Designing a minibinder for a bacterial PD(D/E)XK endonuclease domain

How do you grip a surface that offers so little charge to pair with? Our target is a bacterial PD(D/E)XK endonuclease domain-containing protein, and the site is a helix lined with alanines, asparagines and tyrosines, beside a strand and some loops. A binder has to cover the nonpolar patches while finding hydrogen-bond partners for the polar groups it takes out of water.

Here is the target: METKRTNKNNVGNAGEYYMAARLSAENFIATITLGRAERYDILAVSPKGRTVKISVKTRYDIKYSPNIFWLGKKDENKSDTDSYYAFVRLKEFKGEPDFWIVPASVVAKITKKSYKHRIEGESVRKETKRKDTTIRNFHLKKVPGYPGDREKQIEKYKGNIGLLK

And here is our starting minibinder, 81 residues long: HDDDDDDSVRRLIVRYLRFFLKNNIRQLREIAKKVKNPGDRFRIRRELDRIRRELDSLPPDSSLAELKVLQRKLRKVLREF

Predicted starting complex, target first:
């Protein structure tokens, strides 16, 4: 029986359980961590014996498919080759979730570049100031004013559990 | 943001946790075959079978709390390896 206080993490929990289930189906041994001292949500061992650390970021909206995941400032600086992000977009009645397996170094590069572009103020809108914040965005789709096609850039990561093996 | 979202997410959690536990039990049974000590091998298999029976006895709409009890039991088995 859950209390009201535990419901705040339910979307995140659903994403973590989905990813653990998907990894187990691919014969990884997956463990969901408590997360207190660790900076990852899942520790997984591949069939080949490789150990990987996975941070799971989850979005869910009953009406539409969210295209932005929120990250912190620390995500700009991860370079560990055994660390990955799993971005999970939950669906209730429209099939399996979408997910992307992205190396932490790639996430760091993308989020650092996107934040720099945002702070440098290429917007034509009248804005008084842009605050330096700890929030970072990971976009699934084209970012206005930012060069390149984000969907094409991350296509190779969609559903790609093979990157973890 | 409303009650429908909360119920929807709760159903997804239950669905995915049941899926994870089922797969994890299957995996651990295969790993347990390789345990050298026959007494340990038998004890681990019995516990995995008990957890599986408990999982199979839970209705599809079982509470998250019930499933988390099984997850904790399974985690204890994993640490024996």
């Amino acid at each position: 029986m859950e209390t009201k206080r535990t419901n705040k993490n339910n979307v995140g929990n659903a994403g973590e359980y989905y990813m653990a289930a998907r990894l187990s189906a691919e014969n990884f041994i997956a463990t969901i961590t408590l997360g207190r001292a660790e900076r990852y949500d899942i520790l997984a061992v591949s069939p080949k014996g490789r150990t990987v650390k996975i941070s799971v970021k989850t979005r869910y909206d009953i009406k539409y498919s969210p295209n932005i995941f929120w990250l912190g400032k620390k995500d700009e600086n991860k370079s560990d080759t055994d660390s990955y992000y799993a971005f999970v977009r939950l669906k209730e009645f429209k099939g399996e979730p979408d997910f992307w397996i992205v190396p932490a170094s790639v996430v760091a590069k993308i989020t650092k570049k996107s934040y720099k572009h945002r702070i440098e103020g290429e917007s034509v809108r009248k804005e008084t100031k842009r605050k330096d914040t700890t929030i970072r965005n990971f976009h699934l789709k084209k970012v206005p004013g930012y060069p390149g096609d984000r969907e094409k850039q991350i296509e190779k990561y969609k559903g790609n559990i093979g990157l973890l093996k | 943001h409303d009650d429908d979202d909360d119920d929807s997410v709760r159903r997804l959690i239950v669905r995915y946790l049941r899926f994870f536990l089922k797969n994890n039990i299957r995996q651990l049974r295969e790993i347990a075959k390789k345990v050298k000590n026959p007494g340990d091998r038998f004890r681990i298999r019995r516990e995995l079978d008990r957890i599986r029976r408990e999982l199979d006895s839970l209705p599809p709409d079982s509470s998250l709390a019930e499933l988390k009890v099984l997850q904790r039991k399974l985690r204890k088995v994993l640490r024996e390896f």

Every structure and outcome here is computed, and none is measured.

At the start, the binder's first helix supplies nearly the whole interface. Its V9, L12 and I13 meet the region around target N10 and Y60, its Y16, L17, F19 and F20 cover the stretch from target Y17 to A21, and its N23, Q27 and I31 continue toward target S24 and I29. We compare each new design with the best so far, which I call the incumbent.

1. In terms of predicted binding, Q27->N makes the binder superior to the incumbent, our starting design. The glutamine, on the first helix, hydrogen-bonds to the backbone of target S24 and F28. Asparagine, one methylene shorter, keeps those bonds and shifts its packing from S24 to the target's N27 and I29. Elsewhere, binder N24 and R75 gain hydrogen bonds to the backbone of target A30 and I32, respectively, and binder L28 reaches target I29, while binder S8 lets go of target Y60 and E92. The shorter amide may draw the binder toward the strand. We carry this mutation forward.

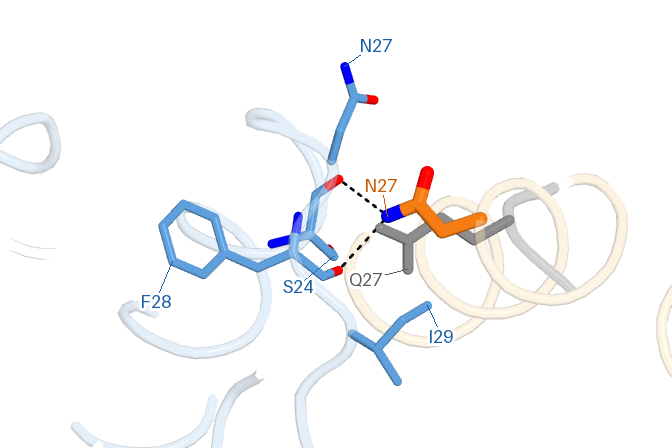
Q27->N beside target S24, N27, F28 and I29, with the old side chain in gray, the new one in orange and target residues in blue. The close-ups each come from a single predicted structure, whose polar contacts are dashed; a bond that most other predictions lack is treated as absent in the text.

2. L28->Y: predicted binding holds about steady versus the incumbent. Either side chain rests against target I29 from the first helix, although with tyrosine the hydrogen bond from binder N24 to target A30 disappears. The larger ring finds no new partner, and we keep leucine.

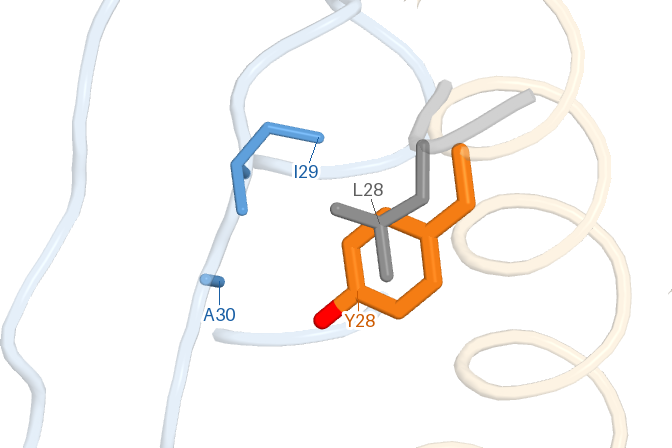
L28->Y beside target I29 and A30.

3. Next comes Y16->H, and the result is predicted to be a far looser binder than the incumbent. Binder Y16, midway along the first helix, lies against target Y17 and Y18. With histidine, the binder cannot be placed reliably, so we have no new contacts to read. A smaller, more polar ring plausibly fails to reproduce tyrosine's fit.

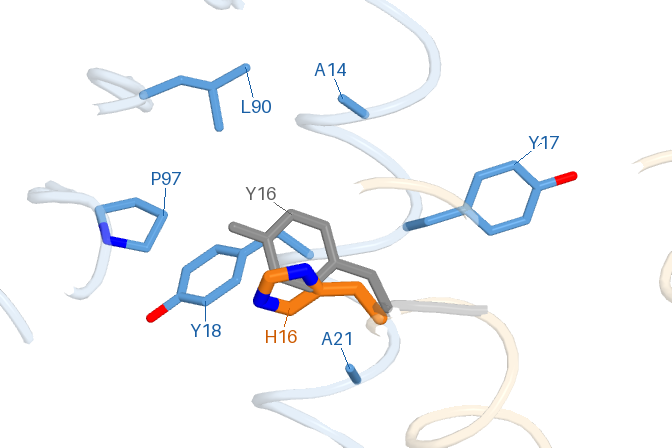
Y16->H laid onto the earlier design's pose, near target A14, Y17, Y18 and A21.

4. Introduced into the incumbent, Y16->F produces a large loss in predicted binding. Phenylalanine retains the ring that meets target Y17 and Y18 and lacks only the hydroxyl, yet no convincing complex emerges. That suggests the hydroxyl matters, but we see no hydrogen bond from it to the target, so the contacts leave this loss unexplained.

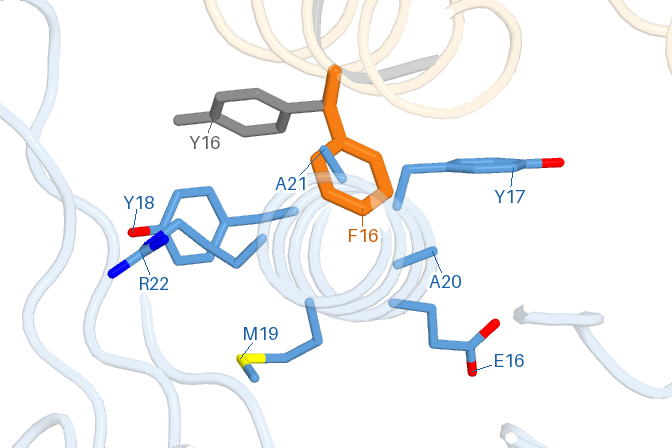
Y16->F superimposed on the earlier design's pose, with target E16 through R22.

5. For binding the target, Y16->L is expected to make the binder far inferior to the incumbent. Leucine offers target Y17 and Y18 a branched hydrocarbon in place of a ring, and the binder's position becomes uncertain. Taken with histidine and phenylalanine, this suggests that neither hydrophobicity nor aromaticity alone is enough. Tyrosine stays.

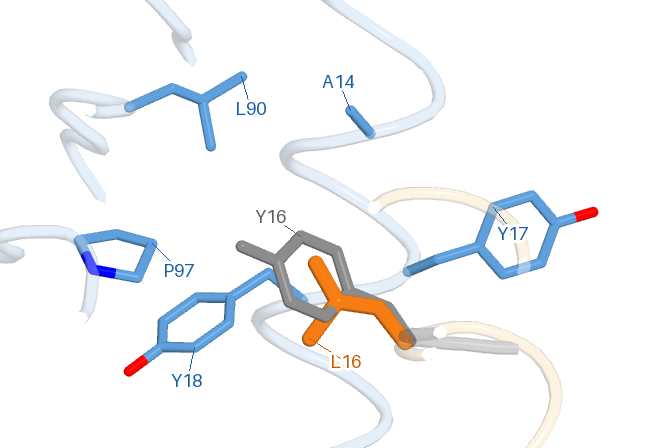
Y16->L overlaid on the earlier design's pose, near target Y17, Y18, L90 and P97.

6. F20->I: computed binding deteriorates sharply versus the incumbent. One turn further along the helix, binder F20 covers target A20, A21 and A30, whereas the isoleucine design has no dependable bound arrangement. Alanines leave room above them, and a broad ring may span this space between helix and strand better than a short, branched side chain.

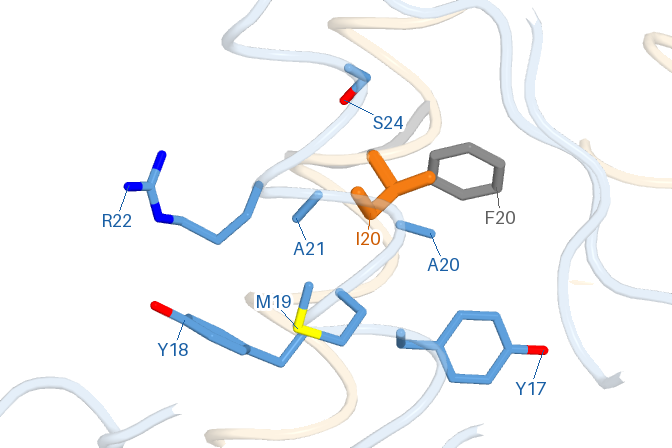
F20->I laid onto the earlier design's pose, near target Y17, A20, A21 and S24.

7. Now it is L12->Q that we evaluate, and the result is modelled as a tighter binder than the incumbent. In the incumbent, this first-helix leucine only grazes target K91. Glutamine instead settles against target F93, as do binder V9 and Y16, and binder D5 gains a hydrogen bond to target Y60. Binder N27 loses its contact with target I29. Glutamine's methylenes and flat amide can lie on an aromatic ring while tolerating water, so the gain may reflect better seating around F93. This design, Q27->N + L12->Q, becomes the incumbent.

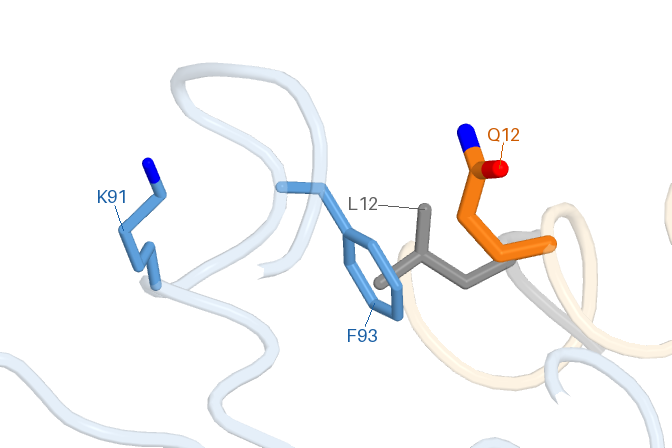
L12->Q beside target K91 and F93.

8. Introduced into the new incumbent, V9->I produces essentially no net change in predicted binding. Both side chains, early in the first helix, touch target N10, Y60 and F93, while farther away binder N24 loses its packing against target I29. The extra carbon seems to fit without adding anything useful, so valine remains.

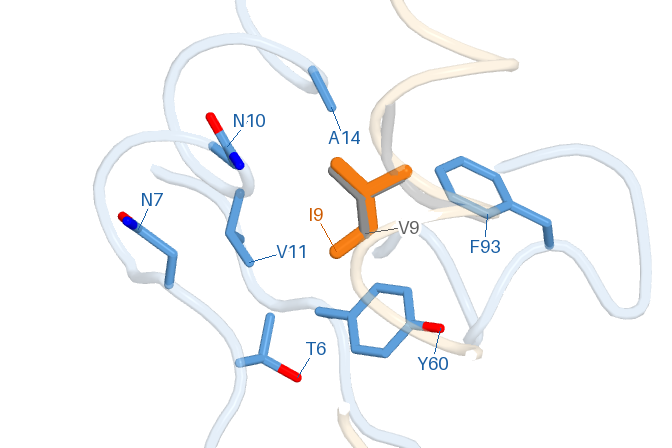
V9->I among target N10, V11, A14, Y60 and F93.

9. In terms of modelled binding, D6->E leaves the binder roughly on par with the incumbent. The aspartate, near the start of the first helix, hydrogen-bonds to target N10, while the longer glutamate merely brushes target T3, T6, N7 and N10. Perhaps water competes well for that bond, making it cheap to lose. We keep aspartate.

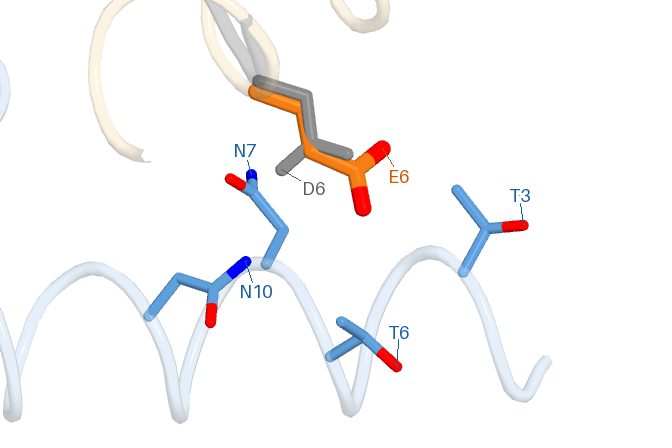
D6->E with target T3, T6, N7 and N10.

10. I13->M: predicted binding falls steeply versus the incumbent. From the first helix, isoleucine nestles among target N10, N13, A14 and Y17. With methionine, we get no trustworthy placement. Both are hydrophobic, so shape is the likely issue: a compact, branched side chain may fill this spot better than a long, flexible one.

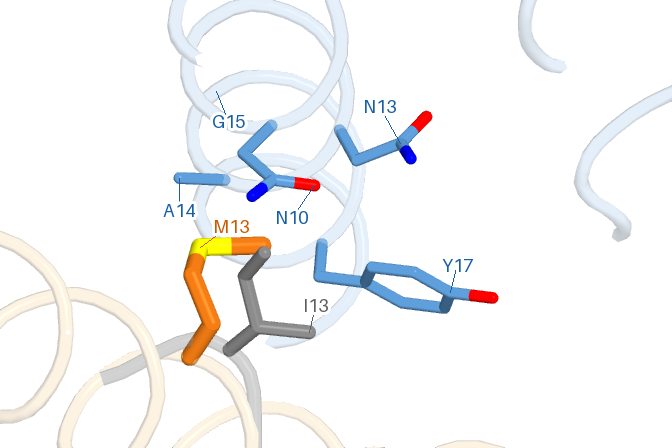
I13->M superimposed on the earlier design's pose, near target N10, N13, A14 and Y17.

11. We turn to N24->V, which gives a binder expected to be looser than the incumbent. This first-helix asparagine leans on target I29 and hydrogen-bonds to the backbone of target A30. Valine's side chain cannot make that bond and only skims target S24. Binder F20 picks up target S24, binder N27 trades its packing on target N27 for I29, and binder L28 loses target I29. I infer that the amide helps hold the helix against the strand, and we retain it.

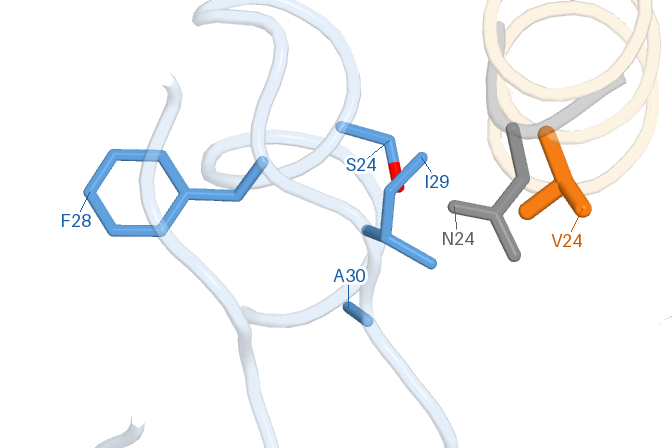
N24->V beside target S24, F28, I29 and A30.

12. Placed in the incumbent, F20->D produces a large loss in computed binding. The ring over target A20, A21 and A30 is gone, and no well-defined complex results. Aspartate is probably too small to cover these alanines, and their methyl groups offer nothing to compensate for burying its charge.

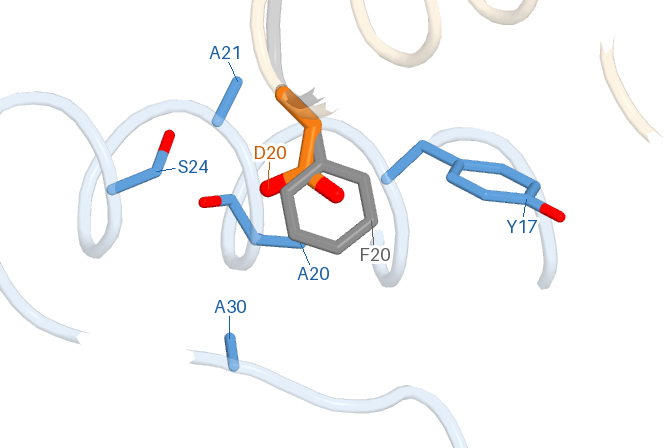
F20->D overlaid on the earlier design's pose, near target A20, A21 and A30.

13. As for predicted binding, D2->E leaves the binder about level with the incumbent. This position lies in the binder's N-terminal loop, where neither acid keeps a lasting contact with the target. Lengthening it while preserving the charge presumably changes little, and the incumbent stands.

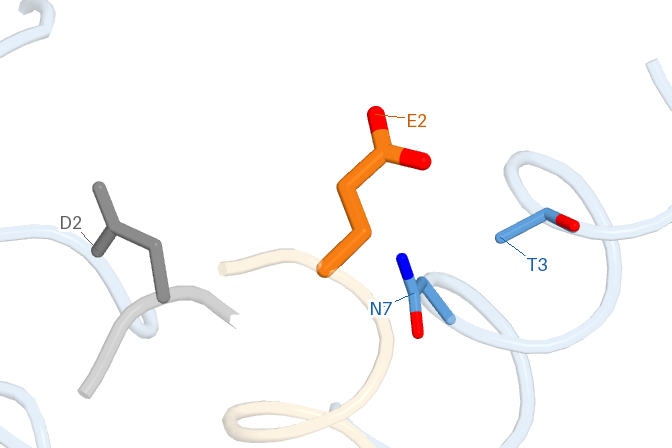
D2->E, with the old binder laid onto the new pose, near target T3 and N7.

14. D5->V: modelled binding deteriorates greatly versus the incumbent. At the beginning of the first helix, aspartate both touches and hydrogen-bonds to target Y60. Valine's side chain cannot accept that bond, and the binder's location is no longer clear. The missing bond may be responsible, although aspartate also tends to stabilize the start of a helix, and we cannot separate those effects.

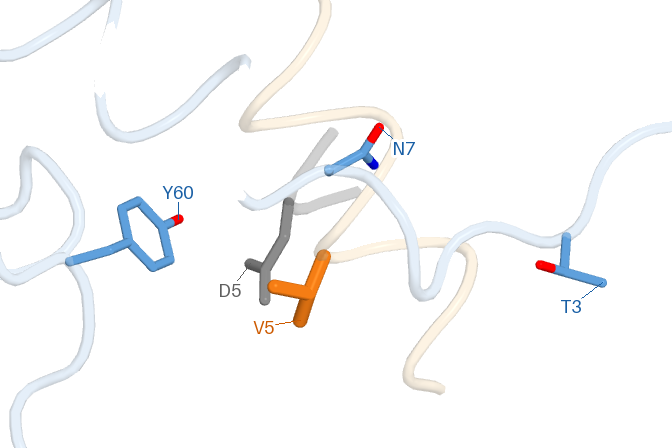
D5->V with target T3, N7 and Y60.

15. Here it is D3->Q that we evaluate, and the design is predicted to bind about as tightly as the incumbent. Neither residue engages the target consistently from the N-terminal loop, so this particular negative charge appears dispensable. We leave the incumbent as it is.

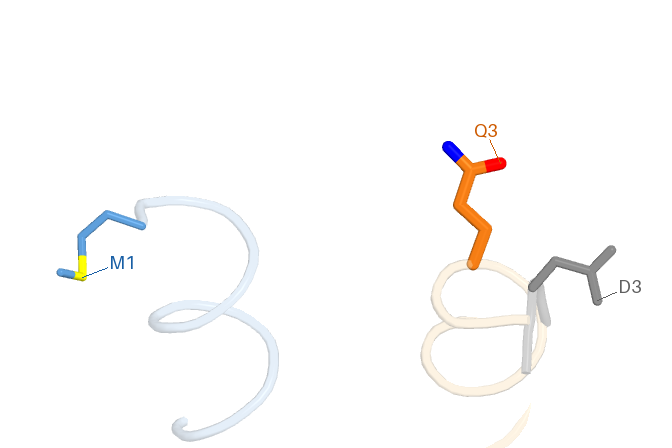
D3->Q with target M1.

16. Introduced into the incumbent, N23->D produces a severe loss in predicted binding. The asparagine, on the first helix, sits against target S24, while the aspartate design cannot be positioned with confidence. The two have almost the same shape, which points to chemistry: a carboxylate is harder to strip of water and could be repelled by nearby backbone carbonyls.

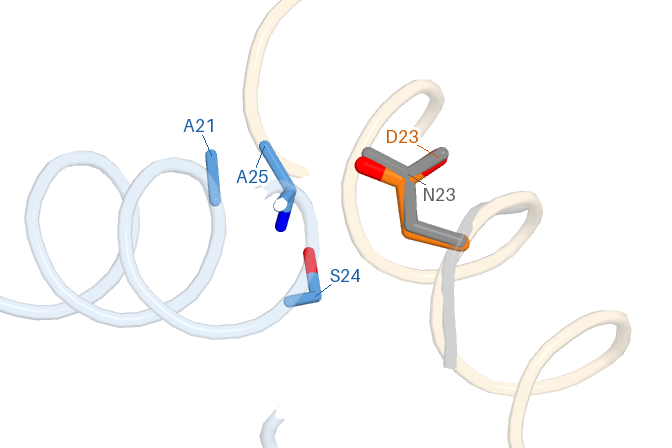
N23->D laid onto the earlier design's pose, near target A21, S24 and A25.

17. In terms of expected binding, F20->L makes the binder far inferior to the incumbent. Leucine keeps the position hydrophobic, yet phenylalanine's packing on target A20, A21 and A30 gives way to an uncertain arrangement. With isoleucine and aspartate faring similarly, the ring's reach and flatness seem to be what this patch needs.

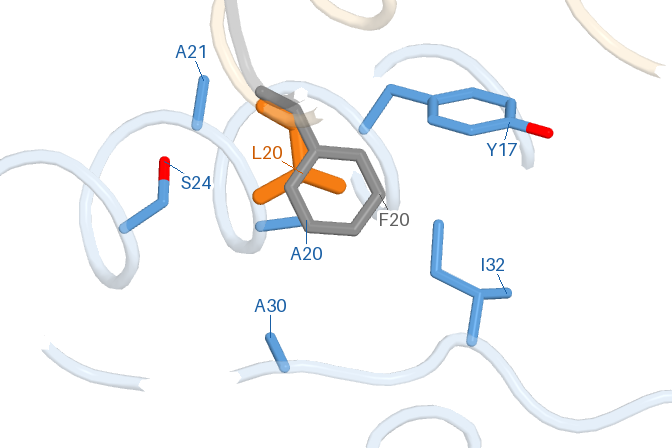
F20->L superimposed on the earlier design's pose, near target Y17, A20, A21, A30 and I32.

The best design overall is therefore Q27->N + L12->Q, which is predicted to bind far better than the start and has a confidently modelled interface.

Here is its sequence: HDDDDDDSVRRQIVRYLRFFLKNNIRNLREIAKKVKNPGDRFRIRRELDRIRRELDSLPPDSSLAELKVLQRKLRKVLREF

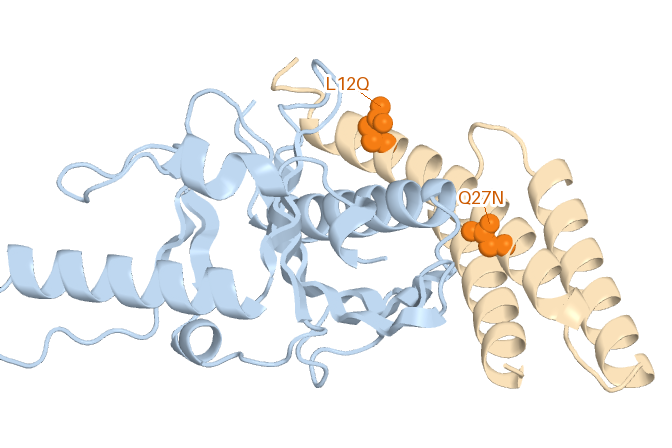
The whole final complex, with the target in pale blue, the binder in pale orange and the side chains from Q27->N + L12->Q as orange spheres.

So what does this target want? The predictions favor a helix with closely fitted side chains at its center: isoleucine at binder position 13 against target A14 and Y17, tyrosine at 16 against target Y17, Y18 and F93, and phenylalanine at 20 over the alanine patch.

Around that core, they favor polar residues. At one end, binder D5 bonds to target Y60 and binder Q12 lies on target F93. At the other, a neutral asparagine at binder position 23 meets target S24, and asparagines at 24 and 27 bond to the target's backbone. The binder's third helix adds contacts through Q71, R75 and L78, though no mutation tests their worth. Binder positions 2, 3, 6, 9 and 28 each tolerate the one replacement tried, without clear gain.

The predictions argue against reshaping the core, even with substitutions that look conservative, against putting valine in place of the hydrogen-bonding side chains at binder positions 5 and 24, and against a negative charge at 23.